# Side-chain replacements in a minibinder against Cse2/CasB

The target was the type I-E CRISPR-associated protein Cse2/CasB from Enterobacteriaceae.

Target sequence: MSVVTKDDKATLRQWHEELQEKRGLRASLRRSKTVNDACLAEGLHSLLMQTHSLWKNKALWNVTALAITAALAAHIKFIDEQKSFAAQLGQKKGGDTPVMSKLRFSHLLAVKTPDELLRQLRRAVKLLDGSVNLFSLADDIFCWCQEQNDLLNHHRRQQRPTEFLRIRWALEYYQAGDGDTDNEQD

Starting binder sequence: SGEEIEILVVFAIFILQKFNLSKKDQKKFVKILKYYLDMFKKSGYKSPEAAEYYRDYEELKKRAQ

Co-folded model of the target and the binder:
């Protein structure tokens, strides 16, 4: 289930290009350690004017997700669309060890607050050397924040187990590691 | 444009009203809101909601003190 539409992807790509040009905007977001920091950042305010569909007339969790996405995008050097974000973390790239270790990945799955999510995802982006599927990552953040909002409001969403973000992330992470191992055996 | 600046005014008011901010952050956002309101006024854009934005600003400024 995707929250980020085709038009949203085009807008995010254009805005990300703007960040590469306007270093002051990028720096404001790179300094953001918390959701509140990101909401204060001039770089987020530039995105707000371009992303009405993602936050206008929306719940608090939508704005939180947008703020986390923006703060992380400032650490992304290149948008790599070949694999989902979790699949990027699970790749072994010719070795036995995935980009993000199983232990670190388990810590990511266990995060409980938006600020913890931002912190752990920033580490993940850095492990990928800034080559990240921004669109997959953005959609994941919106799903995470939606699920967190549902939990806090005692709302049980009727969806398949594999549609819950943490389960989907685990499937994508481990499948990517298996695929890379299989390819190298040839 | 004045319409685009209005978006930023609405955003700043939303954050001040809905987010759990420290006093330090509340003060920072009130300054940001004032900056956007000044730009909004200078734009000349006539919005039926403008009076409400100025009232919200005065309330939020008092809360941040």
């Amino acid at each position: 289930m995707s929250v980020v539409t085709k038009d949203d992807k085009a807008t995010l790509r254009q805005w990300h290009e703007e960040l590469q040009e306007k270093r002051g905007l990028r720096a404001s977001l790179r300094r953001s350690k918390t959701v509140n920091d990101a909401c204060l950042a001039e770089g987020l305010h530039s995105l707000l004017m371009q992303t009405h569909s993602l936050w206008k007339n929306k719940a608090l969790w939508n704005v939180t997700a947008l703020a986390i996405t923006a703060a992380l995008a400032a650490h992304i050097k290149f948008i790599d669309e070949q694999k989902s974000f979790a699949a990027q973390l699970g790749q072994k790239k010719g070795g036995d060890t995935p980009v993000m270790s199983k232990l670190r990945f388990s810590h990511l799955l266990a995060v409980k607050t938006p600020d913890e999510l931002l912190r752990q995802l920033r580490r993940a982006v850095k492990l990928l050397d800034g080559s990240v599927n921004l669109f997959s990552l953005a959609d994941d953040i919106f799903c995470w924040c939606q699920e967190q909002n549902d939990l806090l409001n005692h709302h049980r969403r009727q969806q398949r187990p594999t549609e819950f973000l943490r389960i989907r992330w685990a499937l994508e992470y481990y499948q990517a590691g298996d695929g890379d191992t299989d390819n190298e055996q040839d | 444009s004045g319409e685009e600046i209005e978006i930023l005014v609405v955003f700043a008011i939303f954050i001040l009203q809905k987010f759990n901010l420290s006093k330090k952050d509340q003060k920072k956002f009130v300054k940001i809101l004032k900056y956007y309101l000044d730009m909004f006024k200078k734009s000349g854009y006539k919005s039926p909601e403008a009076a409400e934005y100025y009232r919200d600003y005065e309330e939020l400024k008092k809360r941040a003190q």

All structures and outcomes described here were computed, and none was measured.

## Phe11Gly

Taken on its own, Phe11Gly appeared to disfavor binding in the prediction. Phe11, in the binder's first helix, had rested against target His45 and Leu48. With glycine there, the binder could not be placed reliably on the target. Glycine offers no side chain and tends to destabilize helices, and either effect may have contributed. The starting design remained the parent, the sequence from which the next candidate was made.

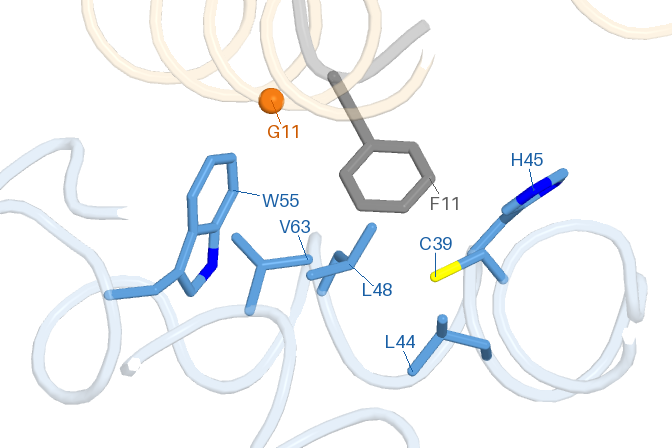
Phe11Gly, with the old side chain in gray, the new residue in orange and target residues, including His45, Leu48 and Trp55, in blue. Here and below, any dashes link polar atoms that lie close in one sampled model; the text goes by what most predictions agree on, which may be fewer bonds.

## Phe29Met

With Phe29Met in place, the target was predicted to be engaged far better than by the parent. In the binder's second helix, Phe29 had lain against target Cys39 and Leu40, whereas methionine kept only Leu40. The gains came on the first helix, where binder Ile7 reached target Leu48, and binder Phe11 reached target Cys39 and Trp55. A slimmer, more flexible side chain may have let that helix settle more closely. This candidate became the parent.

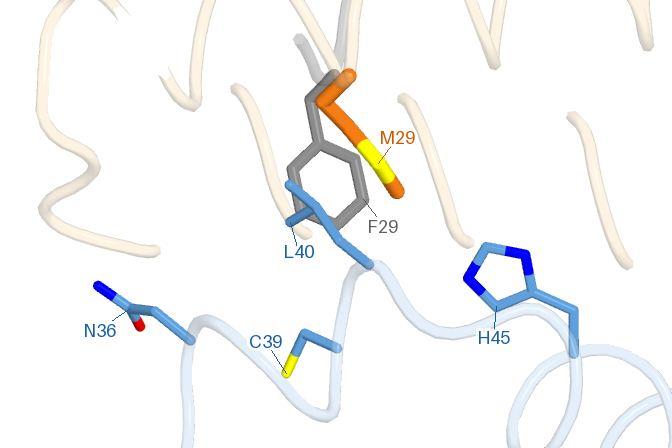
Phe29Met beside target Asn36, Cys39, Leu40 and His45.

## Met29Lys

According to the structural model, Met29Lys greatly decreased binding to the target. Binder Met29 had packed against target Leu40, but the lysine variant gave no dependable arrangement of the complex, so its contacts could not be read. The two side chains are of similar length, which suggests that the difficulty lay in bringing a charge into a nonpolar contact. Methionine was retained.

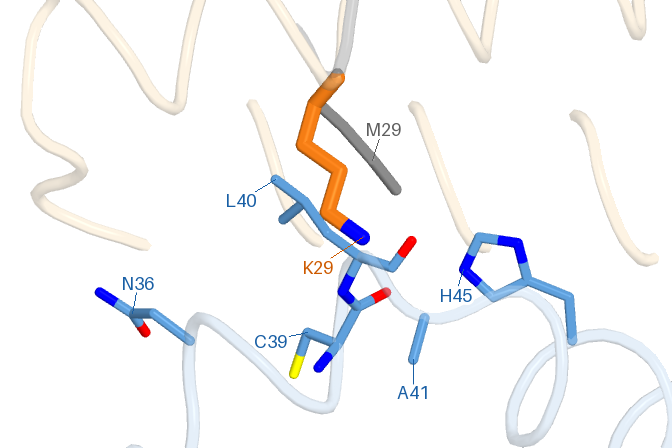
Met29Lys laid onto the parent's pose, near target Cys39, Leu40 and His45.

## Leu8Phe

With Leu8Phe applied, predicted binding was sharply reduced. Leu8, on the binder's first helix, had touched target His45 and Met49. The phenyl ring met Leu48 and Met49 instead. Binder Ile7 gained target Met49, while binder Phe11 lost target Cys39. The added nonpolar bulk apparently did not make up for giving up His45, and the parent was kept.

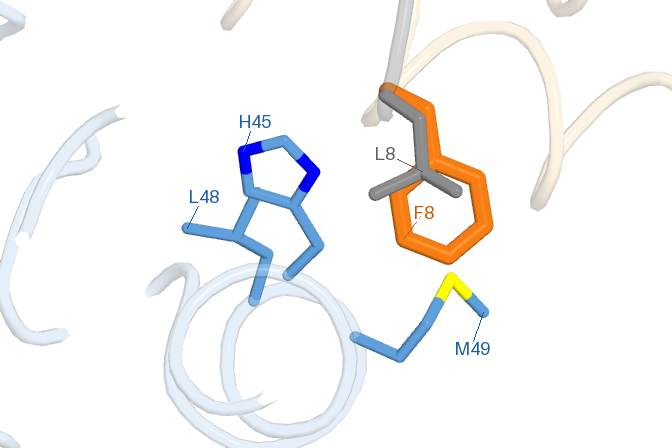
Leu8Phe with target His45, Leu48 and Met49.

## Leu8Ser

By itself, Leu8Ser appeared to disfavor modelled binding strongly. Where leucine had packed against target His45 and Met49, serine only grazed His45 and Leu48. Binder Phe11 also exchanged target Cys39 for Leu44. Serine was probably too short to cover His45, a contact that the much larger phenylalanine had also failed to keep. The replacement was dropped.

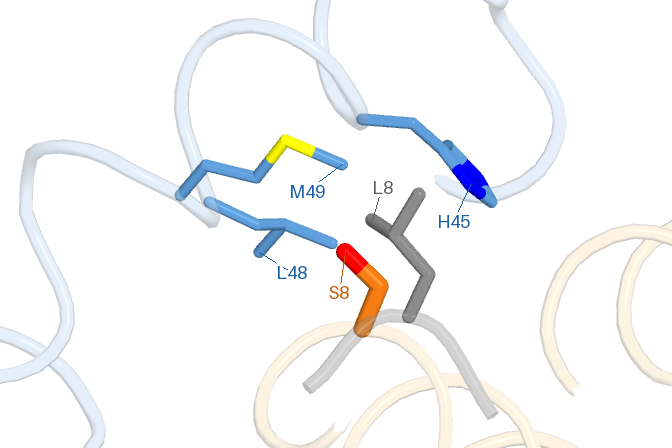
Leu8Ser facing target His45, Leu48 and Met49.

## Met29Tyr

With Met29Tyr in place, the modelled target was engaged far worse than by the parent. Tyrosine kept methionine's contact with target Leu40, added Cys39, and formed hydrogen bonds to the Cys39 backbone and to His45. A close approach of like charges, binder Asp25 and target Asp37, also disappeared. These seemingly favorable changes did not explain the result. Since phenylalanine had also fared much worse than methionine, a rigid aromatic ring may fit this site poorly. Met29 stayed.

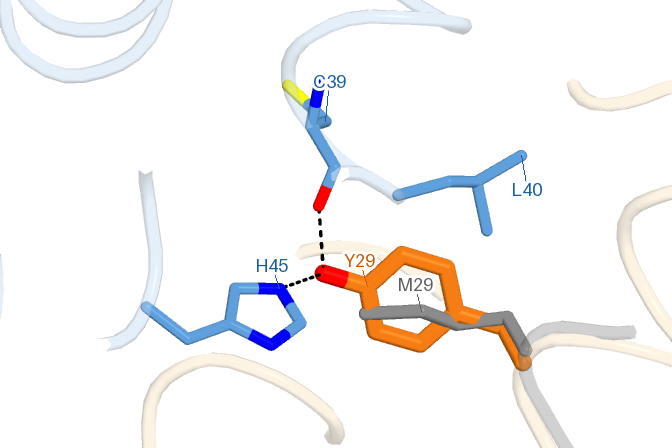
Met29Tyr among target Cys39, Leu40 and His45.

## Tyr36Asn

In the structural model, Tyr36Asn decreased binding by a wide margin. Tyr36, on the binder's second helix, had both lain against target His45 and formed a hydrogen bond to it. Asparagine made no lasting contact, and binder Lys28 lost target Leu40. An amide can form hydrogen bonds too, but this one presumably lacked the reach and the packing surface of tyrosine. The parent was unchanged.

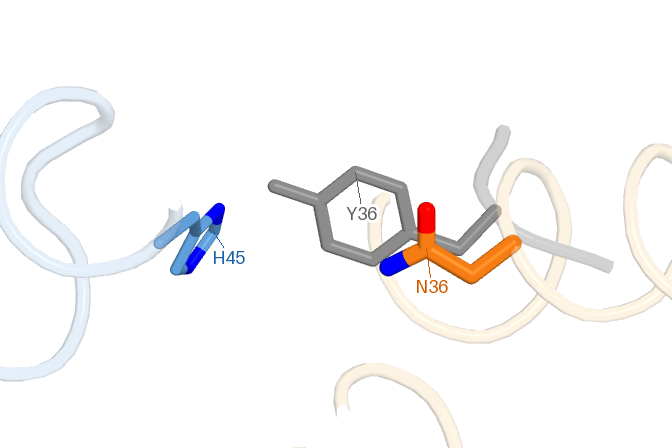
Tyr36Asn opposite target His45.

## Asp25Gln

With Asp25Gln applied, binding was predicted to be enhanced. Asp25, in the binder's second helix, had touched target Leu40 while holding its negative charge near target Asp37. Glutamine preserved the Leu40 contact and also packed against target Asn36, with which it formed a hydrogen bond. Relief of repulsion and the new bond could both have helped, and this single replacement did not separate them. Gln25 was carried forward with Met29 in the new parent.

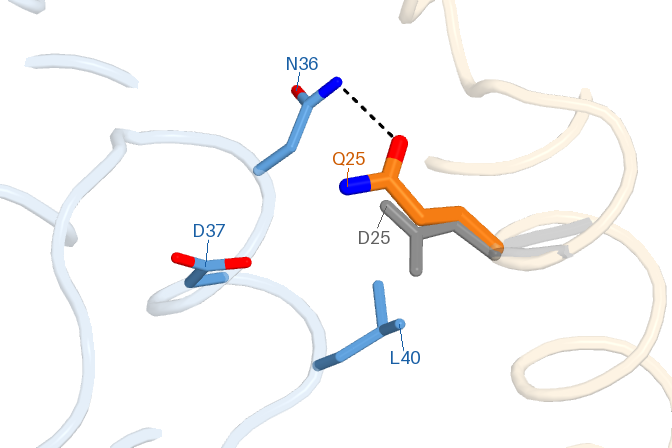
Asp25Gln alongside target Asn36, Asp37 and Leu40.

## Met29Thr

Taken alone, Met29Thr appeared highly unfavorable for computed binding. In this parent, binder Met29 lay against target Leu40 and His45. Threonine only brushed Leu40, and binder Ile7 lost target Leu48. A short, branched, partly polar side chain probably could not span the gap that methionine filled, so being smaller than an aromatic ring was not enough. The candidate was set aside.

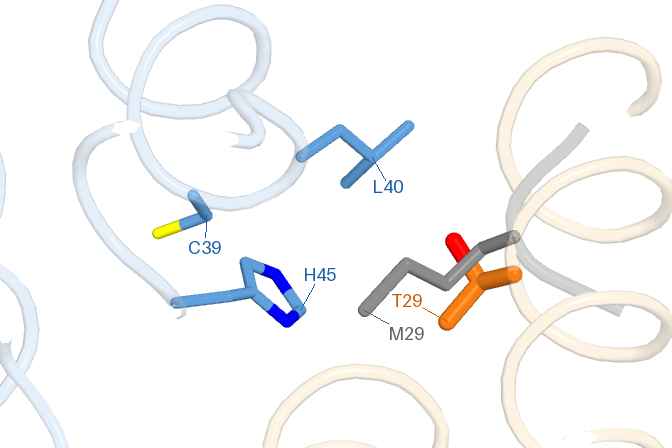
Met29Thr near target Cys39, Leu40 and His45.

## Ile7Val

With Ile7Val in place, the target was expected to be engaged about as well as by the parent. On the binder's first helix, valine met the same target residues as isoleucine, namely Leu48, His52 and Trp55, and binder Val10 gained target Lys58. The site seemed to tolerate one carbon fewer in a side chain that remained branched and nonpolar. With no clear advantage to valine, Ile7 was kept.

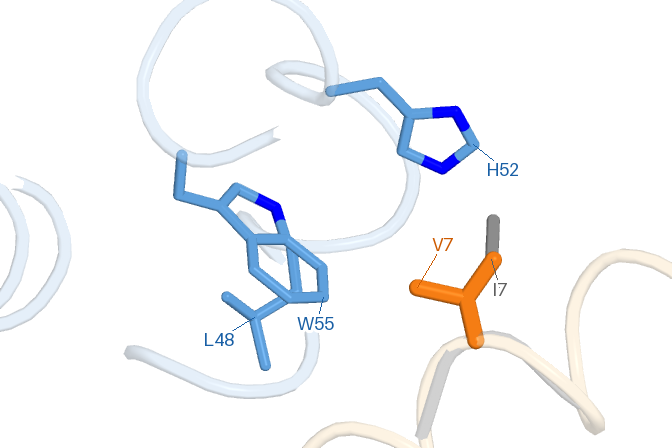
Ile7Val with target Leu48, His52 and Trp55.

## Ile32Gln

According to the model, Ile32Gln decreased binding to the target. Ile32, in the binder's second helix, had made only glancing contact with target Leu40 and His45, and glutamine retained just a light touch on His45. So small a change in contacts explained little, although a polar amide may have been less suitable beside the nonpolar Leu40. Isoleucine remained.

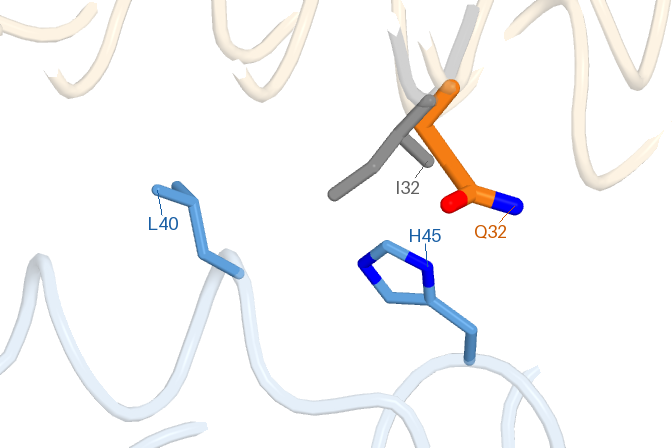
Ile32Gln beside target Leu40 and His45.

## Ala51Pro

With Ala51Pro applied, predicted binding was maintained. This position lay in the binder's third helix, and neither residue made steady contact with the target, although binder Val10 picked up target Lys58. Proline commonly disturbs helices, so a neutral result at the interface need not imply an equally stable fold. The replacement was not adopted.

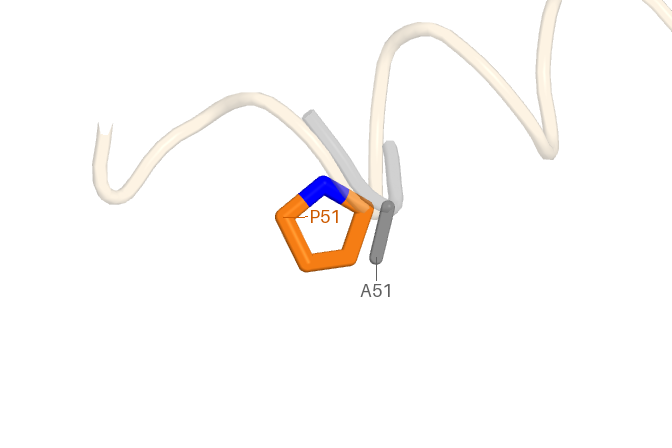
Ala51Pro, with no target residue near enough to be drawn.

## Phe40Met

On its own, Phe40Met appeared neutral for modelled binding. Neither side chain at this position in the binder's second helix engaged the target consistently, and binder Ile7 lost target Leu48 without evident cost. The same exchange had mattered greatly at binder position 29, presumably because that position faced the target. The parent kept Phe40.

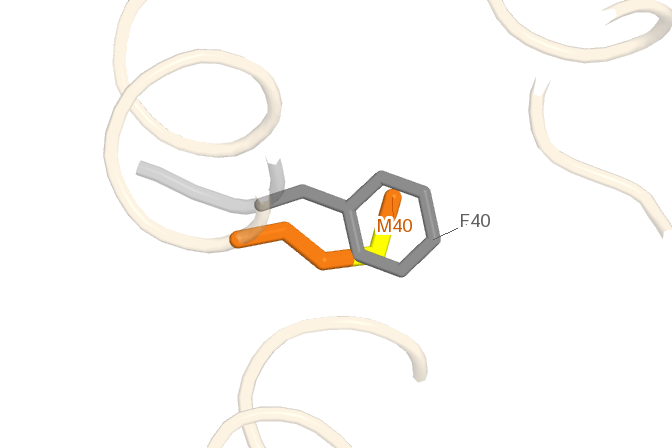
Phe40Met in the binder, with no target residue close enough to show.

## Phe11Tyr

With Phe11Tyr in place, computed engagement of the target roughly matched the parent's. Binder Phe11 had nestled against target His45, Leu48, Trp55 and Val63. Tyrosine kept all but Val63 and added a hydrogen bond to the backbone of target Cys39, while binder Ile7 lost target Leu48. Together with the glycine result, this suggested that ring packing mattered here and that the hydroxyl brought no net gain. Phenylalanine was retained.

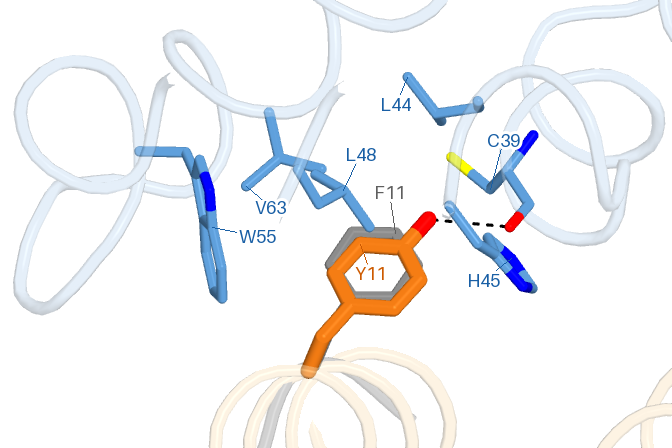
Phe11Tyr among target Cys39, Leu44, His45, Leu48, Trp55 and Val63.

## Lys34Glu

According to the structural model, Lys34Glu left binding essentially unaffected. The replacement reversed a charge on the binder's second helix, but neither lysine nor glutamate had a steady partner on the target, which probably accounted for the indifference. Lys34 stayed in the parent.

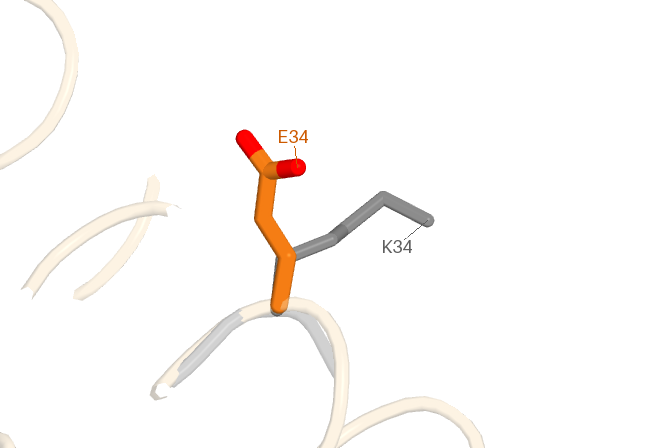
Lys34Glu, with no target residue within drawing distance.

## Lys28Phe

With Lys28Phe applied, binding was expected to be reduced. Lys28, on the binder's second helix, had leaned on target Leu40. Phenylalanine did likewise, but binder Ile7 lost target Leu48. That loss had also occurred in neutral candidates, so the contacts gave no clear explanation. The flexible hydrocarbon stem of lysine may simply have suited Leu40 better than a rigid ring. The lysine was kept.

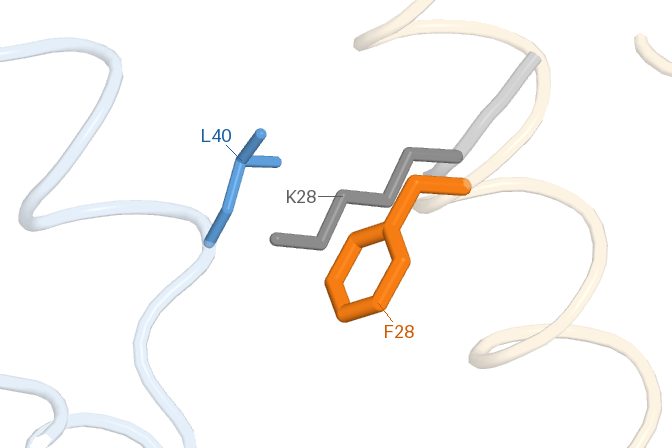
Lys28Phe next to target Leu40.

## Leu8Lys

Taken on its own, Leu8Lys appeared to favor binding in the prediction. Binder Leu8 had contacted target His45, Leu48 and Met49 in this parent. Lysine packed only against His45, while binder Glu3 and Ile7 took up target Met49. No salt bridge to the target was seen. A long, unbranched chain may have preserved the His45 packing that phenylalanine and serine had forfeited, while leaving its neighbors room to approach Met49. This candidate became the parent.

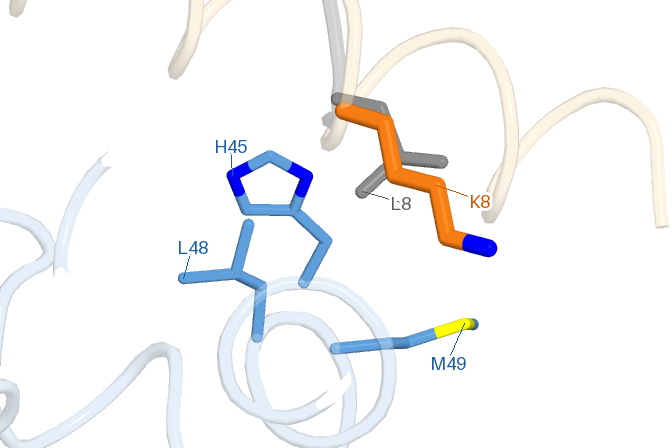
Leu8Lys beside target His45, Leu48 and Met49.

## Glu4Ile

With Glu4Ile in place, the target was predicted to be engaged about as well as by the parent. Near the start of the binder's first helix, Glu4 had only skimmed target Met49, whereas isoleucine packed against it. Binder Glu3 and Ile7 already contacted that methionine in the parent, so further coverage may have had little to add. Glu4 was retained.

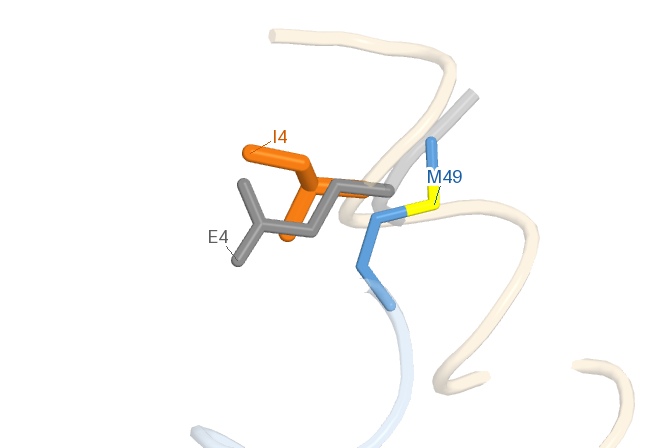
Glu4Ile near target Met49.

## Leu8Lys + Asp25Gln + Phe29Met

The best design of the series carried Leu8Lys + Asp25Gln + Phe29Met. It was predicted to bind far better than the starting design, and its interface was modelled with confidence.

Final binder sequence: SGEEIEIKVVFAIFILQKFNLSKKQQKKMVKILKYYLDMFKKSGYKSPEAAEYYRDYEELKKRAQ

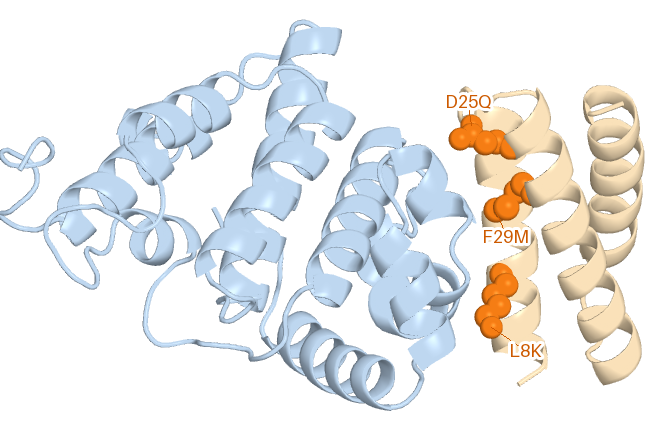
The whole final complex, with the target in pale blue, the binder in pale orange and the side chains that differ from the start as orange spheres.

## What the predictions favored

The predictions favored a largely nonpolar interface carried by the binder's first two helices and the loop between them. On the first helix, position 11 accepted either phenylalanine or tyrosine against target His45, Leu48 and Trp55, and position 7 either isoleucine or valine near Leu48 and Trp55. Position 8 did best with lysine lying against target His45, followed by leucine. Binder Phe14, Ile15, Phe19 and Leu21 together covered target Asn36, Cys39, Lys58, Leu60 and Val63, although none of them was varied.

On the second helix, the favored residues were a neutral glutamine at position 25, hydrogen-bonded to target Asn36, and a flexible, nonpolar methionine at position 29, against target Leu40. Position 36 was best served by tyrosine, which offered target His45 both a ring and a hydrogen bond. Binder Lys28 and Ile32 were each preferable to the one alternative tried, and replacements at the noncontacting positions 34, 40 and 51 made little difference.

The predictions argued most strongly against an aromatic ring, lysine or threonine at binder position 29, phenylalanine or serine at position 8, and asparagine at position 36. They also disfavored removing the ring at position 11 and placing a negative charge at position 25, beside target Asp37. Extra bulk or extra hydrogen bonds did not reliably help, and the target appeared to favor side chains whose length, flexibility and polarity matched each site.